# Shaping a minibinder for a Thermoproteus DUF2175 protein

The starting design is a 94-residue minibinder that rests its second helix and first strand against a DUF2175 domain-containing protein from Thermoproteus. All structures and binding outcomes here are computed predictions, not measurements.

Target sequence: MKKWVCYVCGKDIVEGQMFTFTNKGPVHQACLQRAIAPKLYQSATDAALFELLSLANEGIVKIKSLEELIADEEAKRLAAEFRKSLEGFAARLTNKLVERIGA

Starting design: MSEREQERAIERLLARLRELLARSDDKRAAIGRVMYEGNEVARRGMSASEAEEFLREVLERAREEAGLDEPMKFHFFMRNEDGVLELVSVSSSR

Co-folded model of the target and the binder:
Amino acid sequence: MKKWVCYVCGKDIVEGQMFTFTNKGPVHQACLQRAIAPKLYQSATDAALFELLSLANEGIVKIKSLEELIADEEAKRLAAEFRKSLEGFAARLTNKLVERIGA
Amino acid sequence: MSEREQERAIERLLARLRELLARSDDKRAAIGRVMYEGNEVARRGMSASEAEEFLREVLERAREEAGLDEPMKFHFFMRNEDGVLELVSVSSSR
């Protein structure tokens, strides 16, 4: 089973928690926010990128729960496709944000 | 949030600023962290307009405390009473 440890706080990333991946490793979304806070809110673009990342991660967590409830196989696949798309966008948003702030 | 509670929050934020400045010469980073912490306070107890006013005061007092003469601007996204995302931007007076 996969076990990820947040590189900022050192604690396990538990199912249902919002998190992302950086070049330094996996990280809770809230821990990333605190780590980059000194510069994050000095740029409207960076603040907006973080809001988009938060939206994507909220969606990912919700869709994972909904997938477990969907019985229709075609509908379940559609939900999984949507989740994977959001995971892709979350990764791209994280990379852009880290690149801009220099984390 | 009452005026008295806001003033106590500002004093805690300035105390935090002094701690940060004791460990680092990076005044902009220290003010940036304090503004993030101030936004967390605002999100819990203020409307967007109250938050803008509060954060502007935090910024001005933090700049005075740090002795920073450079202009600064901050951008926070907050949800209003209807749940709609609203941009709160705070600029230094100079």

From the binder's second helix, Tyr36 lies against target Gln33, Arg34, Ala37 and Tyr41. Binder Arg28 hydrogen-bonds to target Gln42, while binder Arg33 hydrogen-bonds to the backbone of target Arg34 and touches Pro38.

Along the binder's first strand, Phe74 meets target Tyr41 and Gln42, and Phe76 also leans on that tyrosine. Between them, His75 forms a backbone-to-backbone hydrogen bond with target Tyr41 and contacts Ser43 and Ala44. Binder Phe77 covers target Ala47, Ala48 and Glu51.

## 1. Tyr36Phe

Tyr36Phe makes the modelled interaction stronger and becomes the working design. The ring, on the binder's second helix, still touches target Gln33, Arg34, Ala37 and Tyr41, so the contacts alone don't explain the gain. Only a hydroxyl has gone, and perhaps that polar group is costly to bury here.

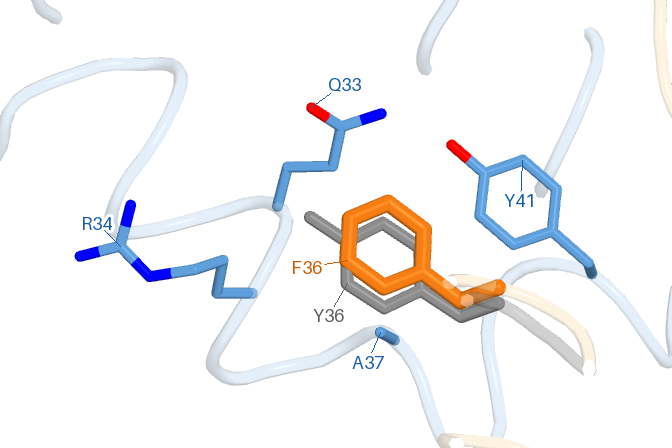
Tyr36Phe, with the old side chain in gray, the new one in orange, and target Gln33, Arg34, Ala37 and Tyr41 in blue. These views use one predicted model apiece and draw its polar contacts as dashes; a bond that most other predictions lack is treated as absent in the text.

## 2. Phe36Gln/Leu85Tyr

With Phe36Gln/Leu85Tyr, the modelled interaction gets weaker. Binder Gln36 keeps target Ala37 and Tyr41 but loses Gln33 and Arg34. On the binder's second strand, Leu85 only grazes target Glu51, whereas tyrosine hydrogen-bonds to it and reaches target Leu55.

Elsewhere, binder Arg43 gains a salt bridge to target Glu51 and binder Ala29 meets target Pro38, while binder Arg28 and Arg33 lose their earlier contacts. Losing the ring at position 36 may outweigh the additions, but this candidate cannot separate the two mutations.

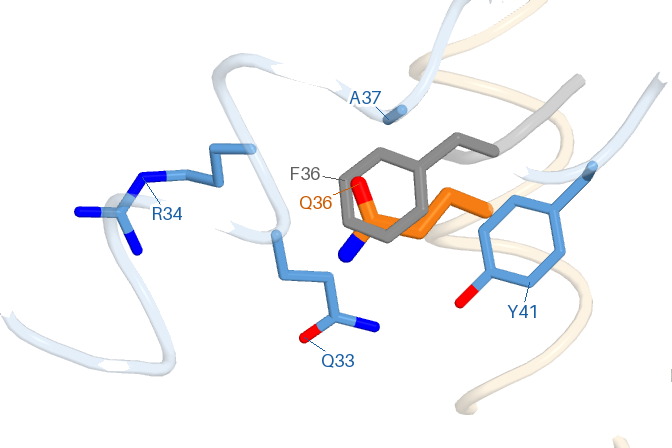
Phe36Gln beside target Gln33, Arg34, Ala37 and Tyr41.

## 3. Lys73Met/Phe76Ile

The modelled interaction becomes much weaker with Lys73Met/Phe76Ile, both in the binder's first strand. In the working design, Lys73 hardly reaches target Tyr41 and Gln42, while Phe76 rests against that tyrosine. The candidate cannot be placed reliably on the target, leaving no new contacts to compare. The missing aromatic ring is a plausible cause, though either mutation could contribute.

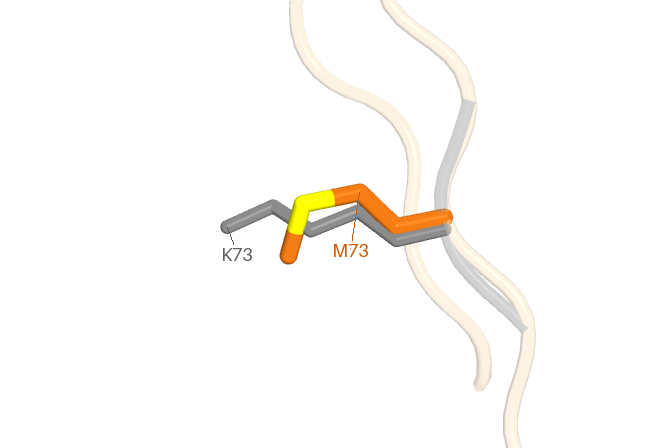
Lys73Met, with the candidate overlaid on the working design's pose and no target residue near enough to draw.

## 4. Gly38Ala

Gly38Ala strengthens the modelled interaction and is carried forward alongside Tyr36Phe. Neither glycine nor alanine makes lasting contact with the target from this spot in the second helix. Alanine favors helices more than glycine does, so it may steady the segment that carries Phe36.

The surrounding contacts adjust. Binder Asn39 gains a hydrogen bond to target Tyr41, binder Phe36 trades target Arg34 for Leu40, and binder Arg33 settles against target Arg34. The hydrogen bond from binder Arg28 to target Gln42 disappears.

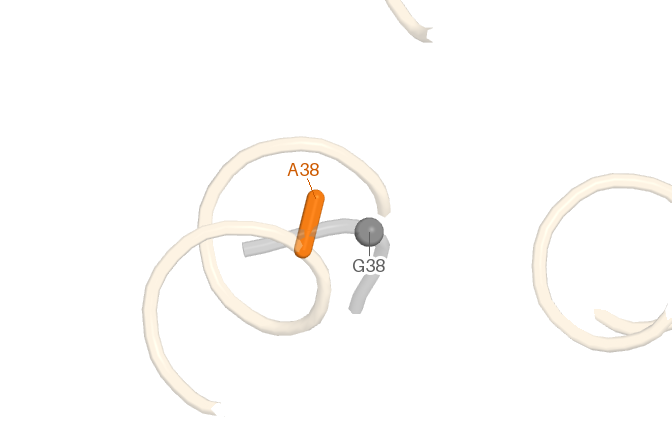
Gly38Ala on the binder, with no target residue close enough to show.

## 5. Leu85Glu

Leu85Glu leaves the modelled interaction far weaker. Where the second strand's leucine just brushes target Glu51, glutamate puts one negative charge beside another. The working design's salt bridge from binder Arg43 to target Glu51 is lost, as are the links from binder Asn39 to target Tyr41 and binder Phe36 to target Leu40.

Binder Arg28 and Phe36 regain target Gln42 and Arg34, respectively, but this apparently does little to offset the likely charge repulsion.

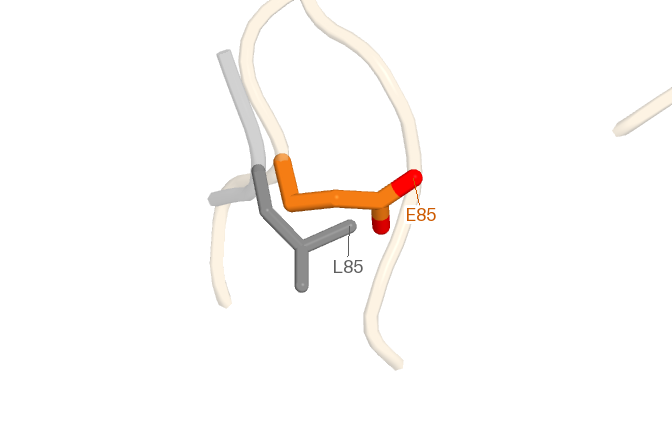
Leu85Glu, with the previous binder overlaid on the new pose and no target residue near enough to draw.

## 6. Gly32Asp/Phe77Pro

Together, Gly32Asp/Phe77Pro weaken the modelled interaction sharply. Beforehand, binder Gly32 in the second helix skims target Ala37, Pro38 and Gln42, and binder Phe77 covers target Ala47, Ala48 and Glu51. Afterwards, no dependable arrangement of the complex emerges. Aspartate may crowd a close approach with a charged group, and proline may distort the first strand while removing its nonpolar cover. Either could be responsible.

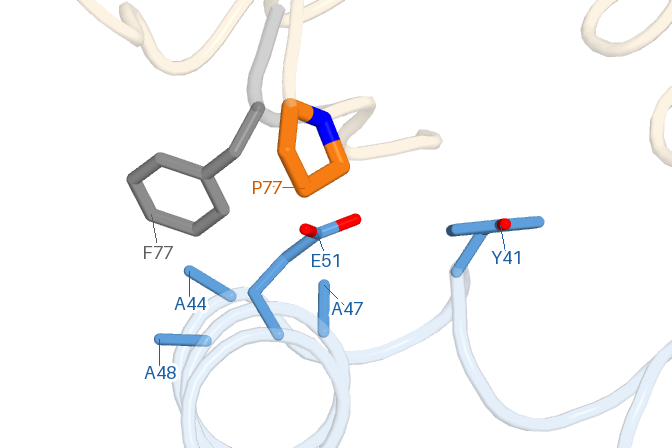
Phe77Pro with target Tyr41, Ala44, Ala47, Ala48 and Glu51.

## 7. Phe77Leu

After Phe77Leu, the modelled interaction is about the same, and the working design keeps phenylalanine. Leucine still covers target Ala47 and Ala48, although it no longer reaches Glu51. This suggests that the position needs a nonpolar side chain long enough to meet the alanines, and that an aromatic ring is optional.

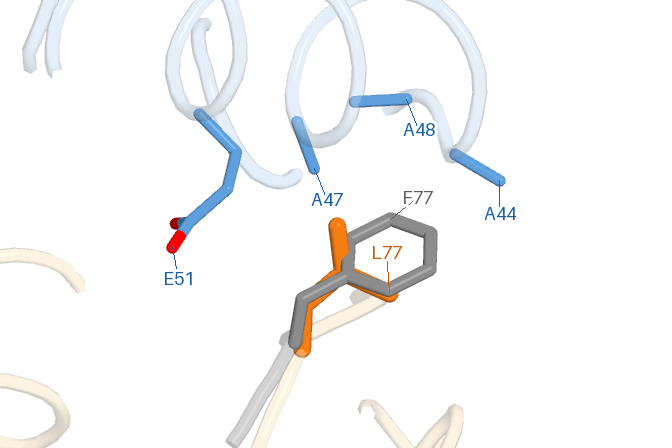
Phe77Leu alongside target Ala44, Ala47, Ala48 and Glu51.

## 8. Lys73Thr/His75Met

Lys73Thr/His75Met produces a much weaker modelled interaction. Binder Lys73 sits at the fringe of the interface, but His75 is central, bonding to the backbone of target Tyr41 and touching Ser43 and Ala44. The candidate's placement is too uncertain to show what survives.

Methionine can make the same backbone hydrogen bond in principle, so the histidine side chain may help seat the strand. That inference is tentative, because position 73 changes too.

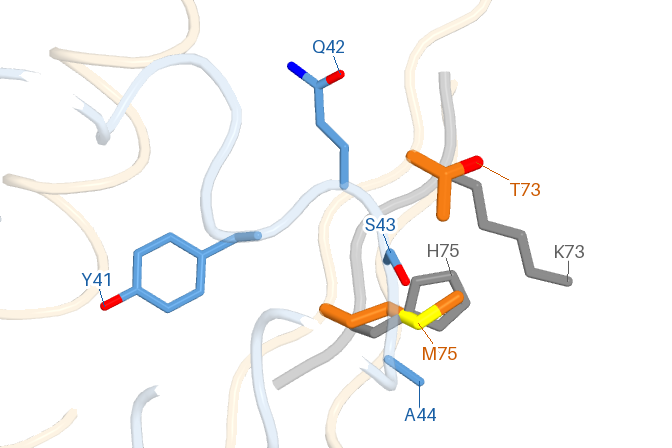
His75Met and Lys73Thr with target Tyr41, Gln42, Ser43 and Ala44.

## 9. Phe36Asp

The modelled interaction weakens greatly with Phe36Asp. The binder's phenylalanine nestles among target Gln33, Ala37, Leu40 and Tyr41, whereas the aspartate version finds no convincing position on the target. A short, charged side chain is probably a poor match for this largely nonpolar patch, where it would have to shed water while filling less space.

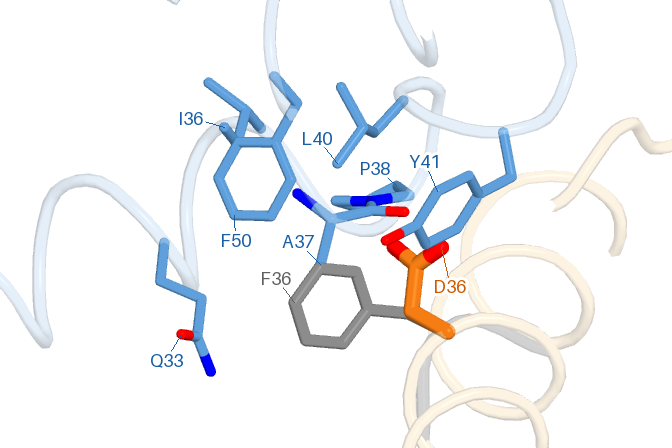
Phe36Asp overlaid on the working design's pose, among target Gln33, Ile36, Ala37, Pro38, Leu40, Tyr41 and Phe50.

## 10. Phe36Ile

Phe36Ile also makes the modelled interaction far weaker. The ring's fit against target Gln33, Ala37, Leu40 and Tyr41 again gives way to an uncertain complex. Since isoleucine is nonpolar, hydrophobicity alone seems insufficient. Taken with the tyrosine, glutamine and aspartate versions, this points to a preference for the reach and flat shape of an aromatic ring.

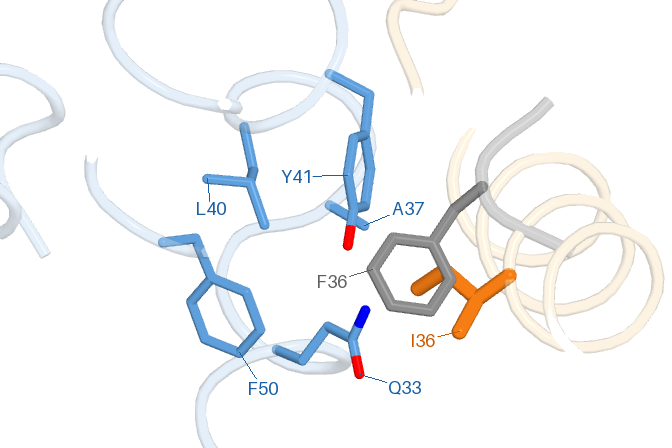
Phe36Ile near target Gln33, Ala37, Leu40, Tyr41 and Phe50.

## 11. Phe76Ile

On its own, Phe76Ile gives a much weaker modelled interaction. It removes the binder ring that leans on target Tyr41, and the binder no longer has a reliable placement. The aromatic pairing may offer a fit that branched isoleucine cannot copy. This mutation is enough to produce a loss like that of candidate 3, though the separate effect of Lys73Met remains unknown.

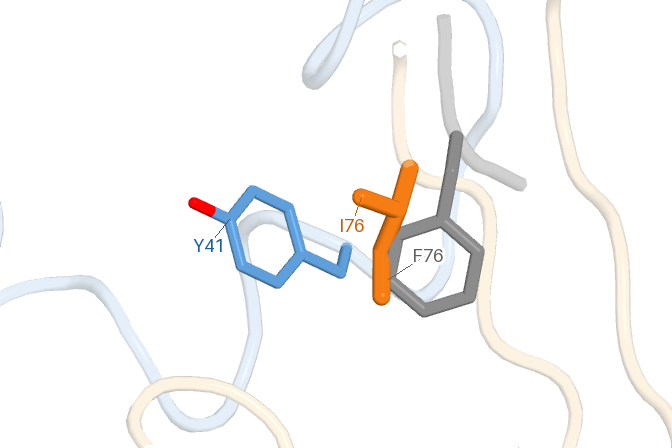
Phe76Ile next to target Tyr41.

## 12. Phe74Val

Phe74Val weakens the modelled interaction. On the binder's first strand, phenylalanine spans target Tyr41 and Gln42, while the shorter valine reaches only the tyrosine. Target Gln42 instead picks up a hydrogen bond from binder Arg28 and a contact with binder Met72, but these apparently fail to replace the ring's broad surface.

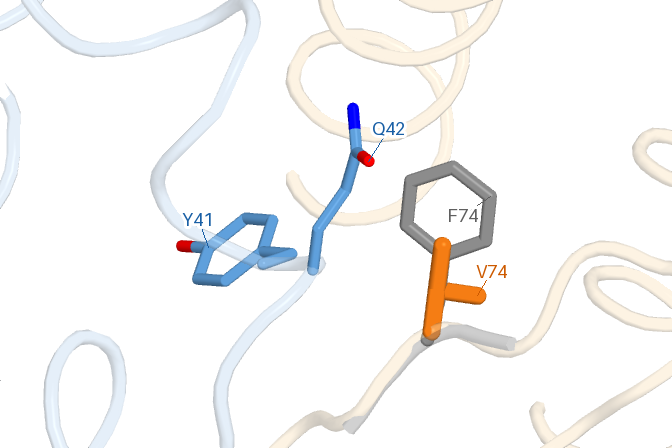
Phe74Val with target Tyr41 and Gln42.

## 13. Phe36Tyr/Phe74Ile

With Phe36Tyr/Phe74Ile, the modelled interaction comes out weaker. Binder Tyr36 returns to its starting contacts, touching target Arg34 in place of Leu40. Binder Ile74, like valine, keeps target Tyr41 but loses Gln42, which again turns to binder Arg28 and Met72.

The hydrogen bond from binder Asn39 to target Tyr41 and the salt bridge from binder Arg43 to target Glu51 both go. Candidates 1 and 12 suggest that each mutation could carry part of the cost.

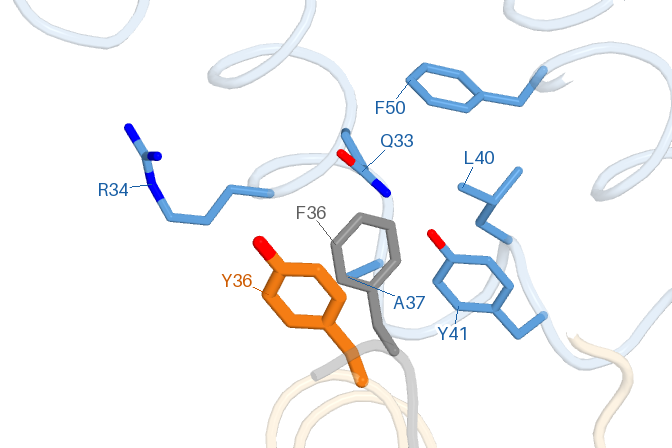
Phe36Tyr among target Gln33, Arg34, Ala37, Leu40, Tyr41 and Phe50.

## 14. Phe77Val

Phe77Val weakens the modelled interaction by a large margin. The binder shifts, and its residue 77 leaves target Ala47, Ala48 and Glu51 for target Thr20. Given that leucine is tolerated here, valine is probably too short to cover the alanine patch in the original arrangement.

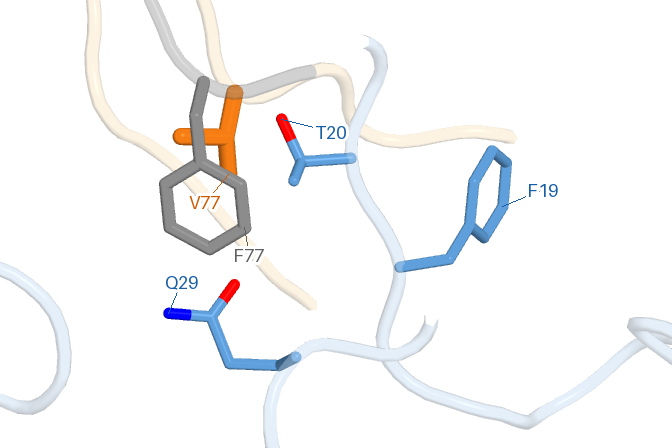
Phe77Val, with the previous binder overlaid on the new pose, near target Phe19, Thr20 and Gln29.

## 15. Arg33Thr/Gly45Ala

The modelled interaction gets stronger with Arg33Thr/Gly45Ala, and both second-helix mutations join the working design. Binder Arg33 lies against target Arg34 and Ala37, whereas threonine only skims target Ala37 and Pro38. Binder position 45 has no persistent target contact before or after. On the second strand, binder Leu87 now meets target Ala44.

Removing a positive charge beside target Arg34 may ease repulsion, and alanine may stabilize the helix, as proposed for Gly38Ala. Neither mutation is tested alone, so the gain belongs to the pair.

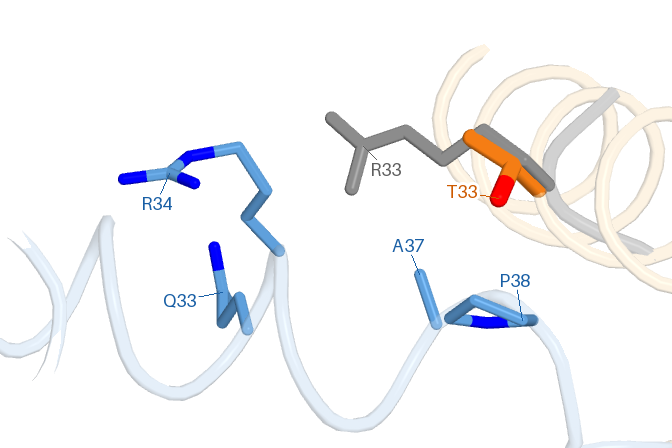
Arg33Thr beside target Gln33, Arg34, Ala37 and Pro38.

## 16. Phe74Pro

Phe74Pro makes the modelled interaction much weaker. Proline keeps target Tyr41 and loses Gln42, just as valine does, so those contacts don't explain the larger drop. Its constrained backbone may disturb the strand right beside the hydrogen bond between binder His75 and target Tyr41.

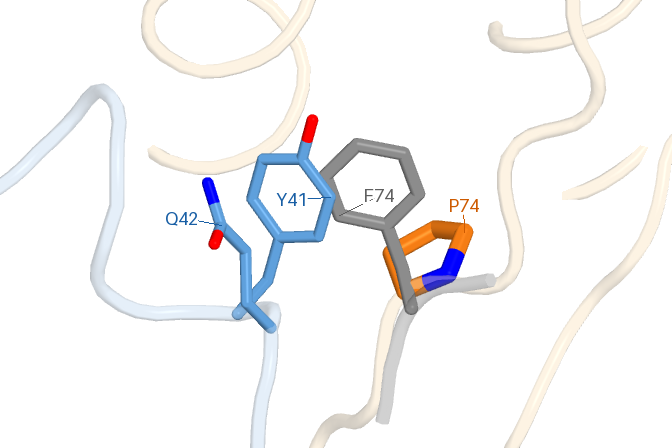
Phe74Pro alongside target Tyr41 and Gln42.

## What this target wants from a binder

The best design is candidate 15, which carries Arg33Thr/Tyr36Phe/Gly38Ala/Gly45Ala relative to the start. Its modelled interaction is far stronger than the starting design's, and its interface is predicted with confidence.

Final design: MSEREQERAIERLLARLRELLARSDDKRAAIGTVMFEANEVARRAMSASEAEEFLREVLERAREEAGLDEPMKFHFFMRNEDGVLELVSVSSSR

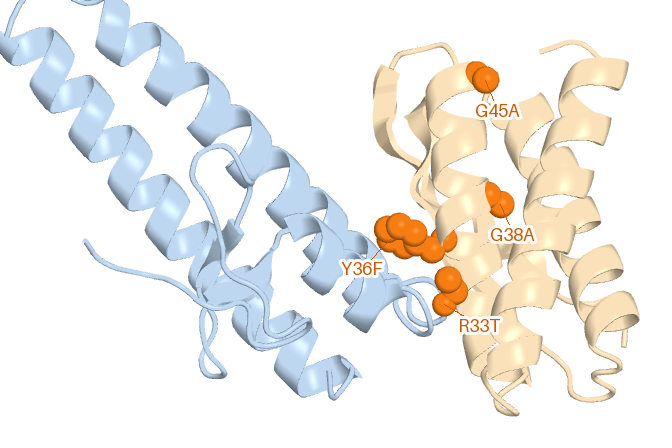
The final complex, with the target in pale blue, the binder in pale orange, and side chains that differ from the start as orange spheres.

The predictions favor a binder that surrounds Tyr41 in the target's loop. Phenylalanines at binder positions 36, 74 and 76 all touch it, with Phe36 also reaching target Gln33, Ala37, Leu40 and Phe50. Binder Asn39 and the backbone of His75 add hydrogen bonds to the same tyrosine.

Along the adjoining target helix, the predictions favor phenylalanine or leucine at binder position 77, over target Ala47 and Ala48. Binder Leu87 meets target Ala44, and binder Arg43 supplies a positive partner for target Glu51. Away from the contact surface, alanine is preferred to glycine at binder position 38, and Ala45 is favored in combination with Thr33 at the interface's edge.

The changes to avoid, according to these predictions, are non-aromatic replacements at binder positions 36, 74 and 76, a short side chain at 77, proline in the contacting strand, and a negative charge beside target Glu51.